# Substitutions in a minibinder against a bAvd-like domain-containing protein

A methionine stood out on the helical face of our target, a bAvd-like domain-containing protein, its flexible, sulfur-bearing side chain set among nonpolar and basic neighbours.

Target sequence: MLQKKAEIFLDRIYPLLRNFPQSEKFCLCQEIKQACYRVIRNTMMYSALKTDDRIHYLREVDADLKLLLIHFGMARNQKYITQKKAYELQEKISELGRICGGLIKAHYGKK

Starting minibinder, 77 residues: MDKETRLLVAFMKVLFEILEIFAGEEDPEAAELADETAKFFKELQKVESSEEALRKMQKFLQKFDADPNFFPILFGN

The predicted pose of the binder on its target:
């Protein structure tokens, strides 16, 4: 079921990506899709595990959120998405980053 | 709910709000999905038990067409 919702999510992102030139669309689209999947998967791994090393999954999430900010910035700069759409996406990604940072900080400092 | 569970619920809520941005006004099925998801997370944030909140979130996420082995392993506790 998460895969179906992820497919719906990615199906909604594809209309934005279809304005990309064919070769660049393929590369950037795949990078965005894969980063989104990794964020979902690694967040779920963190929530499911109870060992101390589960923090690794949050570090992977943090890295992929930063990568998504870069990817949507590239798509905006190439005018594949509007500046308004890029801002909305990047604001949501930044909010995820702040929450992720809070979870990482809690892991190291407040236990 | 403890602090970690509240943060995790908030993280997942924001992650699904990205779907709402992509839905826009042009796709009523995507808009309906976004509304259903917003209602779910609004109620989830009211749950006092961390174990119950995580269980409810797992059940909601299992409604995605996902790898069947991935989510039962993560939330099957």
């Amino acid at each position: 079921m998460l895969q179906k919702k992820a497919e719906i999510f990615l199906d909604r992102i594809y209309p934005l990506l279809r304005n990309f030139p064919q070769s660049e669309k393929f590369c950037l689209c795949q990078e965005i899709k894969q980063a989104c999947y990794r964020v979902i998967r690694n967040t779920m791994m963190y929530s499911a595990l109870k060992t101390d090393d589960r923090i690794h999954y949050l570090r992977e999430v943090d890295a992929d959120l930063k990568l998504l900010l870069i990817h949507f910035g590239m798509a905006r700069n190439q005018k594949y998405i509007t500046q308004k759409k890029a801002y909305e996406l990047q604001e949501k990604i930044s909010e995820l980053g702040r929450i992720c940072g809070g979870l990482i900080k809690a892991h190291y400092g407040k236990k | 709910m403890d602090k970690e569970t509240r943060l995790l619920v908030a993280f997942m809520k924001v992650l699904f709000e990205i779907l709402e941005i992509f839905a826009g006004e042009e796709d009523p099925e995507a808009a309906e999905l976004a509304d259903e998801t917003a209602k779910f997370f609004k109620e989830l944030q009211k749950v006092e038990s961390s174990e119950e909140a995580l269980r409810k979130m797992q059940k909601f996420l299992q409604k995605f067409d996902a790898d069947p082995n991935f989510f039962p392993i993560l939330f099957g506790n």

Nothing was measured at the bench; every structure and every effect came from computation.

## Leu61 to Phe

The first design changed Leu61 to Phe in the binder's third helix. The leucine's partners were unknown, since the starting binder could not be placed reliably. The calculations judged the variant beneficial, and it became the best design so far. Phe61 lay against target Ile40 and Met44, perhaps reaching them more easily than the shorter leucine could.

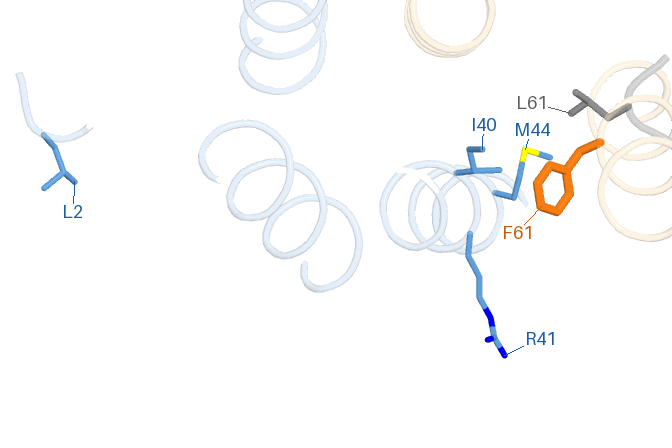
Leu61 to Phe, with the old side chain in gray, the new in orange, and target Ile40, Arg41 and Met44 in blue. The close-ups each come from a single predicted structure, whose polar contacts are dashed; only those that persist from model to model count as bonds in the text.

## Phe11 to Tyr

Binder Phe11, in the first helix, sat among target Val39, Thr43, Val61, Leu96 and Ile99. Introducing tyrosine compromised the predicted affinity, so Phe11 stayed. No reliable pose emerged, probably because this largely nonpolar pocket could neither fit nor satisfy the added hydroxyl.

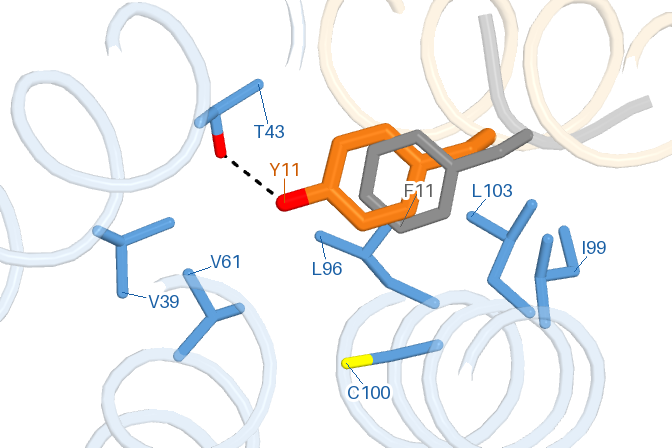
Phe11 to Tyr among target Val39, Thr43, Val61, Leu96 and Ile99.

## Ala23 to Phe

Ala23, late in the binder's first helix, had no consistent partner. With phenylalanine there, the computed affinity moved sharply upward, and the substitution was carried forward. The ring rested on target Lys33, and likely helped by covering the lysine's hydrocarbon stem, beyond the reach of a methyl group.

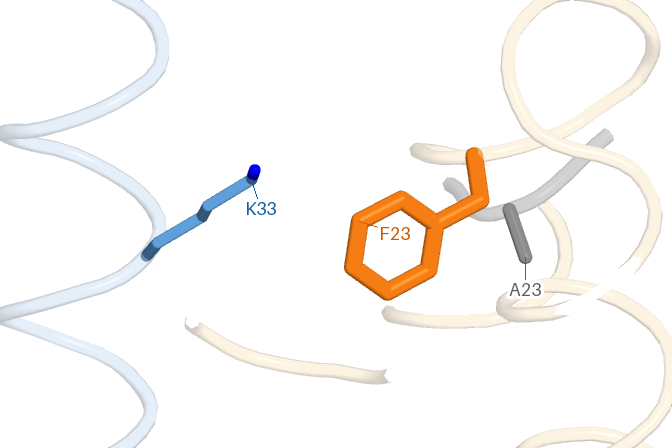
Ala23 to Phe beside target Lys33.

## Leu54 to Met

Leu54, in the binder's third helix, made no lasting contact with the target. Our calculations indicated that methionine was roughly neutral toward complex formation, and it was not kept. Met54 only grazed target Ser47, while binder Asp65 settled against target Met44. The position seemed too peripheral to matter much.

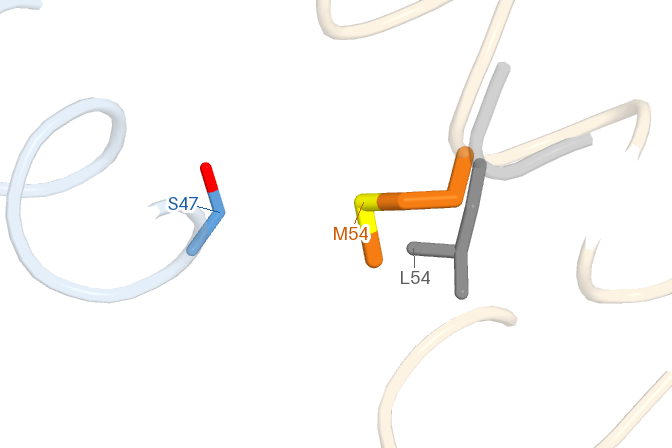
Leu54 to Met near target Ser47.

## Phe61 to Gln

In the best design so far, binder Phe61 leaned on target Met44. The computed verdict on glutamine was that it made little difference, and Phe61 remained. Gln61 also lay on Met44, as now did binder Met12. With Phe23 present, at least, reaching the methionine apparently mattered more than being aromatic.

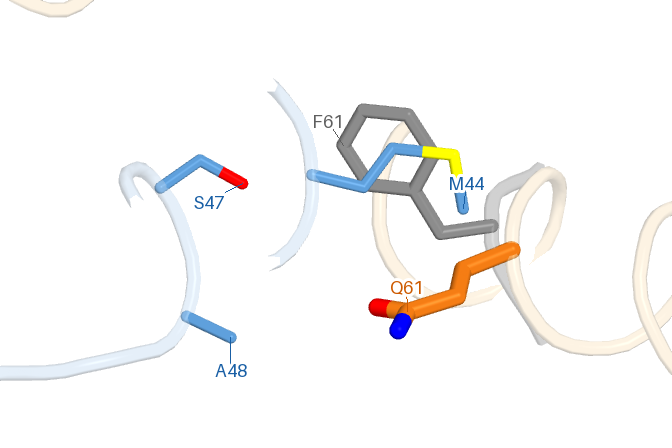
Phe61 to Gln with target Met44, Ser47 and Ala48.

## Phe22 to Trp

Binder Phe22, in the first helix, nestled against target Cys29, Ile32 and Phe72. Placed there, tryptophan roughly conserved the predicted affinity and was not adopted. It kept those partners, reached target Ile81 and Leu89, and made a backbone hydrogen bond to Lys85. The pocket seemed to have room, but the extra contacts brought no evident return.

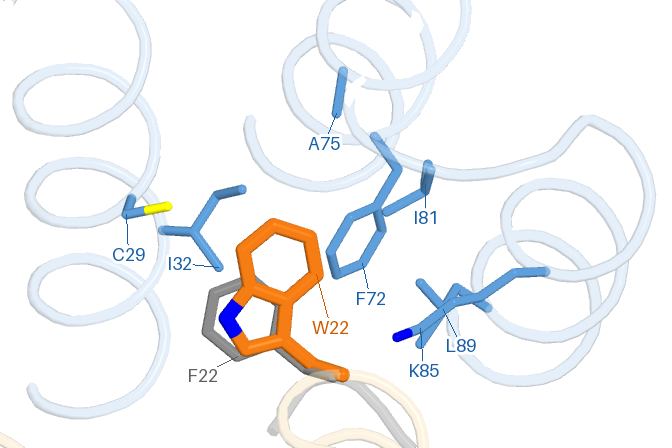
Phe22 to Trp among target Cys29, Ile32, Phe72, Ile81, Lys85 and Leu89.

## Phe22 to Tyr and Met57 to Val

This design put tyrosine at the same Phe22 and valine at Met57, a third-helix binder residue that brushed target Ser47. Under the pair, modelled affinity moved downward, and both were dropped. Tyr22 touched target Ile32, Phe72 and Leu89, with a backbone hydrogen bond to Lys85, but left Cys29. Val57 had no regular partner. Binder Leu8 lost target Tyr46 and Leu103, while binder Leu7 gained Gly102. A hydroxyl in a greasy pocket could have been responsible, as could valine's poor fit to a helix.

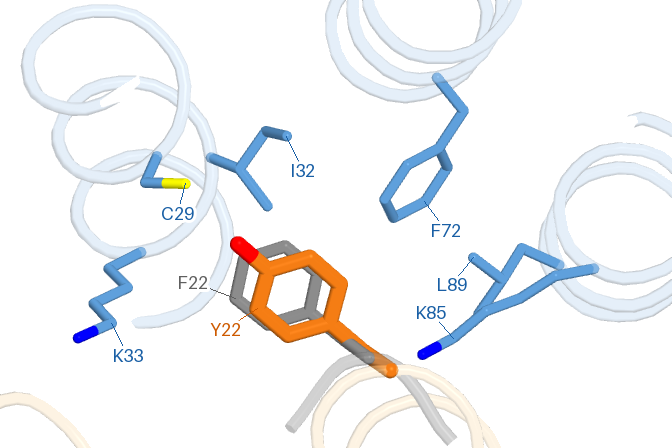
Phe22 to Tyr among target Cys29, Ile32, Phe72, Lys85 and Leu89.

## Phe11 to Met

Methionine next replaced binder Phe11, whose pocket by then included target Leu65. The calculations found this about neutral for binding, so Phe11 was retained. Met11 kept target Thr43, Leu96 and Ile99, trading Val39, Val61 and Leu65 for Cys100 and Leu103. Binder Met12 and Leu15 gained target Ile40 and Cys36, respectively, and binder Glu17 stopped resting on Lys92. Unlike tyrosine, a flexible nonpolar chain could presumably adapt to the pocket.

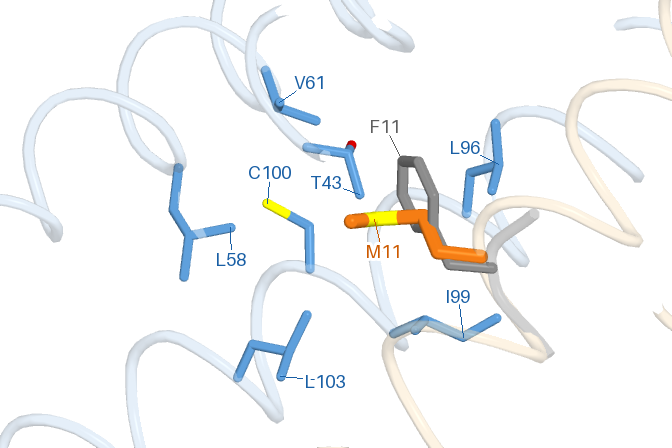
Phe11 to Met among target Thr43, Leu96, Ile99, Cys100 and Leu103.

## Phe64 to Tyr and Asp65 to Asn

In the binder's third helix, Phe64 covered target Tyr37 and Ile40, and Asp65 formed a salt bridge with target Arg41. Changing them to tyrosine and asparagine was predicted to be severely detrimental, and neither was kept. Both positions disengaged, and binder Asn77 lost its hydrogen bond to target Gln30. Removing the charge and adding a hydroxyl were both plausible costs, which this design could not separate.

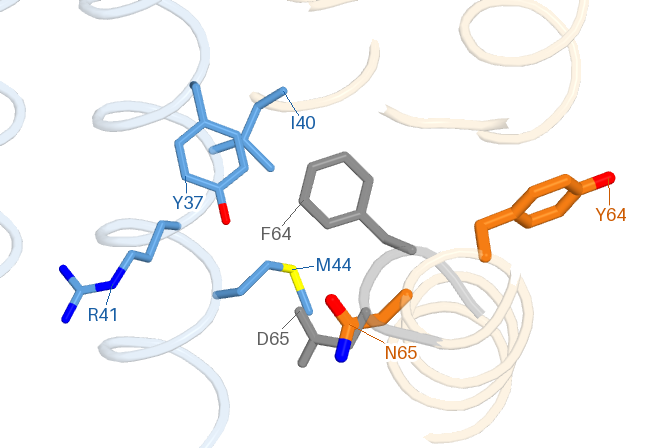
Phe64 to Tyr and Asp65 to Asn with target Tyr37, Ile40, Arg41 and Met44.

## Ala10 to Trp

Ala10, in the binder's first helix, just reached target Ile99. Tryptophan gave much the same expected affinity and was set aside. It lay across target Glu95 and Ile99 and hydrogen-bonded to the glutamate, while binder Asp65 met target Met44. At the rim of the site, such a bond may merely have replaced one to water.

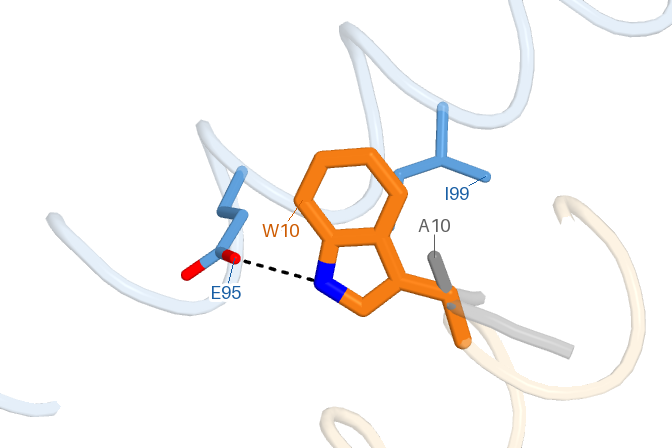
Ala10 to Trp beside target Glu95 and Ile99.

## Ile18 to Ala and Phe60 to Val

Binder Ile18, in the first helix, contacted target Phe72, Lys92, Ile93 and Leu96, whereas Phe60, in the third, had no settled target partner. With both side chains trimmed, predicted affinity hardly moved, and the best design so far stood. Ala18 retained only Lys92. Binder Phe22 gained target Lys33, but binder Phe64 lost Tyr37 and binder Phe75 lost Lys33 and Cys36. The contacts did not explain why these losses cost so little.

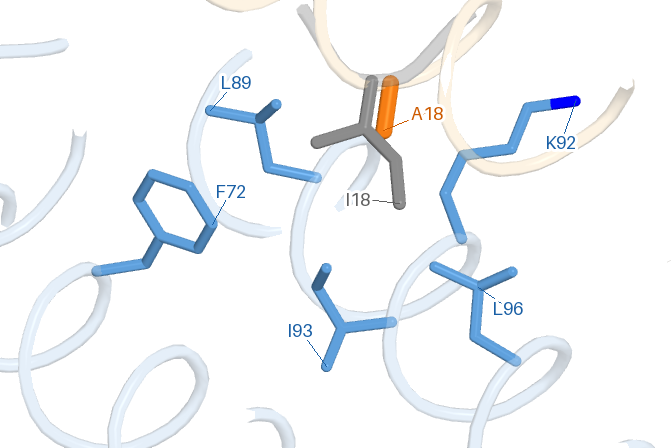
Ile18 to Ala with target Phe72, Lys92, Ile93 and Leu96.

## Gln58 to Leu

Gln58, in the binder's third helix, hydrogen-bonded to target Ser47. By our calculations, leucine neither clearly favored nor disfavored the complex, and Gln58 stayed. Leu58 sat against target Ser47 and Ala48, so nonpolar contact may have offset the lost bond.

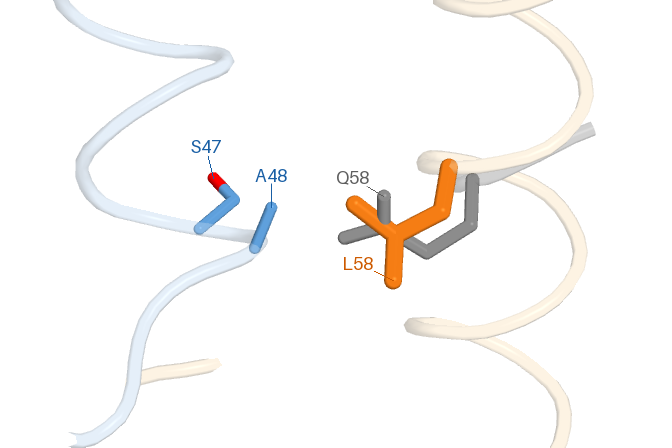
Gln58 to Leu beside target Ser47 and Ala48.

## Glu26 to Asp

Glu26, in a binder loop, skimmed target Lys25. The aspartate variant was predicted to be inconsequential and went no further. Asp26 glanced off target Lys85 instead, suggesting that neither acid held a lysine firmly.

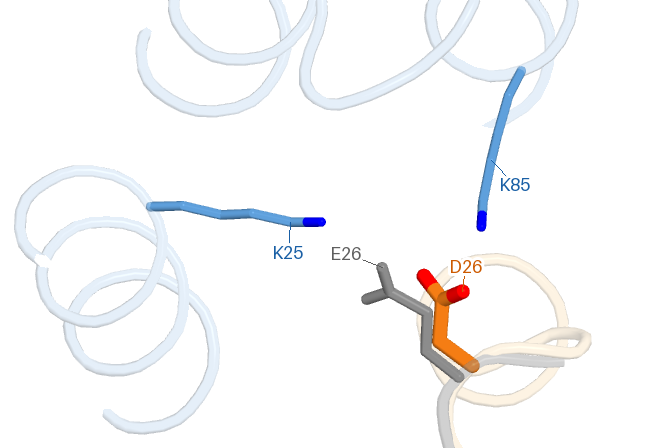
Glu26 to Asp near target Lys25 and Lys85.

## Ile21 to Leu

Binder Ile21, in the first helix, lay against target Lys85, Leu89 and Lys92, with a backbone hydrogen bond to Lys85. Introducing leucine essentially preserved the modelled affinity, and Ile21 remained. Leu21 kept the bond and exchanged Lys92 for Glu88, while binder Leu8 lost target Leu103. The isomers probably covered this surface about equally well.

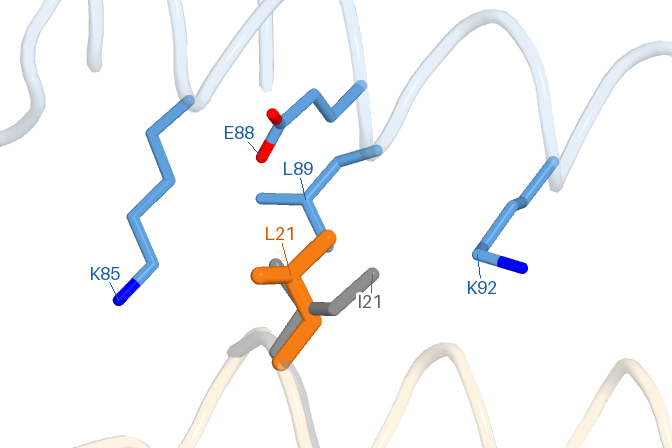
Ile21 to Leu with target Lys85, Glu88, Leu89 and Lys92.

## Ile18 to Ala and Phe64 to Met

Alanine again replaced binder Ile18, the neighbour of target Phe72, Lys92, Ile93 and Leu96, and methionine replaced binder Phe64, which rested on Tyr37 and Ile40. Under this pair, computed affinity rose, and both were carried forward. Ala18 touched only Lys92, and Met64 lightly met target Ile40 and Met44. Binder Leu7, Phe22 and Phe71 gained target Gly102, Lys33 and Ile40, respectively. Binder Glu17 lost its packing against Lys92, and binder Gly76 and Asn77 lost hydrogen bonds to Lys33 and Gln30. Less bulk may have let neighbours settle closer, but neither substitution was tried alone, so the credit belonged to the pair.

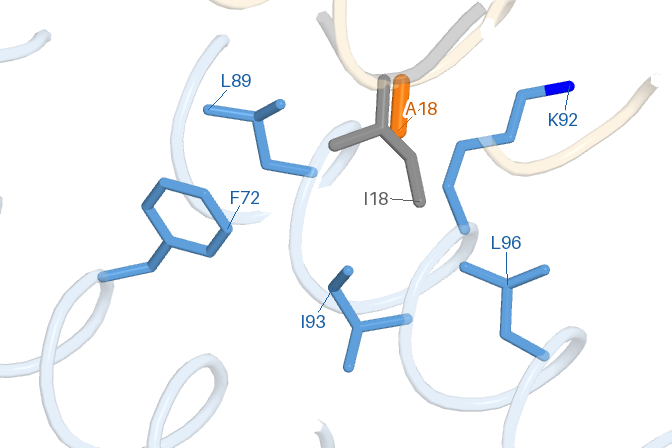
Ile18 to Ala among target Phe72, Leu89, Lys92, Ile93 and Leu96.

## Glu4 to Asp

Glu4, early in the binder's first helix, lay on and hydrogen-bonded to target Tyr46 and formed salt bridges with Arg54 and Lys110. Our calculations indicated that aspartate was about neutral toward complex formation, and Glu4 was kept. The shorter acid held only Lys110, hinting that the other interactions contributed little on balance.

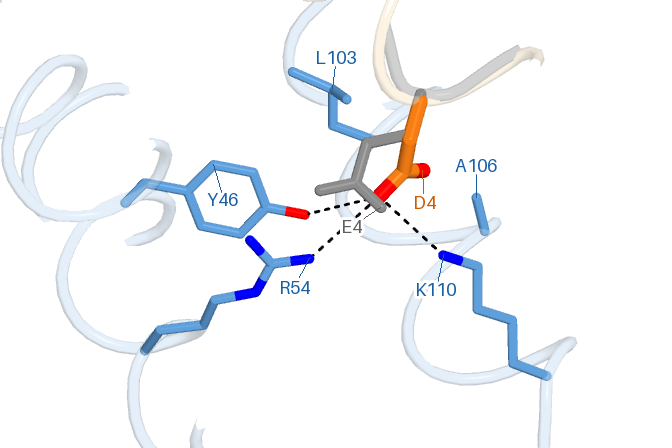
Glu4 to Asp with target Tyr46, Arg54 and Lys110.

## Ile21 to His

Binder Ile21 by then touched target Glu88, Leu89 and Lys92, still with its backbone bond to Lys85. Histidine was computed to be of little consequence and was not adopted. It kept that bond and hydrogen-bonded to Glu88 but left Lys92, while binder Phe22 lost target Lys33. The polar gain may have balanced the lost packing.

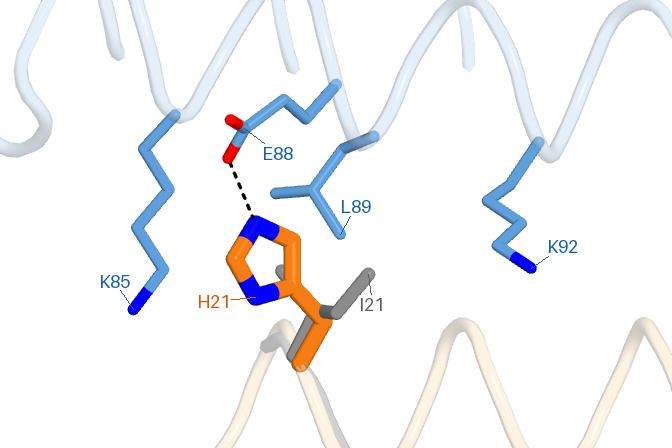
Ile21 to His with target Lys85, Glu88, Leu89 and Lys92.

## The substitutions carried forward

The best design overall combined Ile18 to Ala, Ala23 to Phe, Leu61 to Phe and Phe64 to Met. It ranked far above the start, with a confidently predicted interface.

Final sequence: MDKETRLLVAFMKVLFEALEIFFGEEDPEAAELADETAKFFKELQKVESSEEALRKMQKFFQKMDADPNFFPILFGN

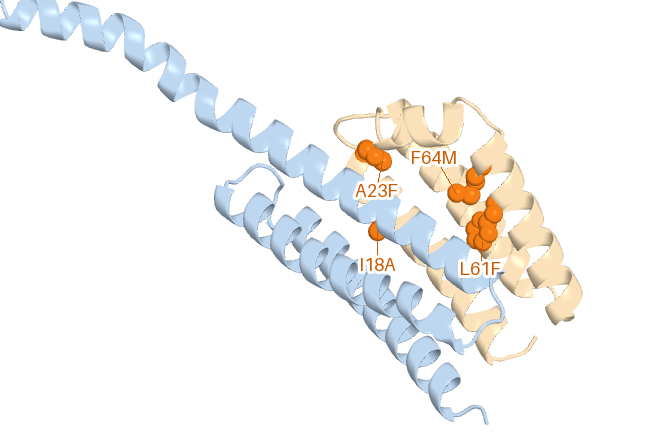
The final complex, with the target in pale blue, the binder in pale orange and the side chains that differ from the start as orange spheres.

## What this target wanted from a binder

The predictions favored a long helix presenting a nonpolar face. Binder Phe11 filled the pocket around target Val39, Leu96 and Ile99, supported by binder Leu7, Leu8, Val14 and Leu15, and methionine served about as well. Binder position 22 suited phenylalanine or tryptophan against target Ile32 and Phe72, and phenylalanine at 23, over target Lys33, gave the largest predicted gain.

Alongside, the models favored phenylalanine or glutamine at binder position 61, reaching target Met44, with binder Asp65 paired to Arg41 and binder Phe71 and Phe75 covering Tyr37 and Ile40. Alanine at binder position 18 and methionine at 64 were favored together. Binder positions 4, 10, 21, 26, 54 and 58 tolerated the substitutions tried, and extra contacts alone promised nothing.

The predictions argued against tyrosine at binder position 11. They also disfavored Tyr22 with Val57 and, most strongly, Tyr64 with Asn65. Each of these designs added a hydroxyl to an interface phenylalanine, making that the change to be wary of, although only position 11 isolated its cost.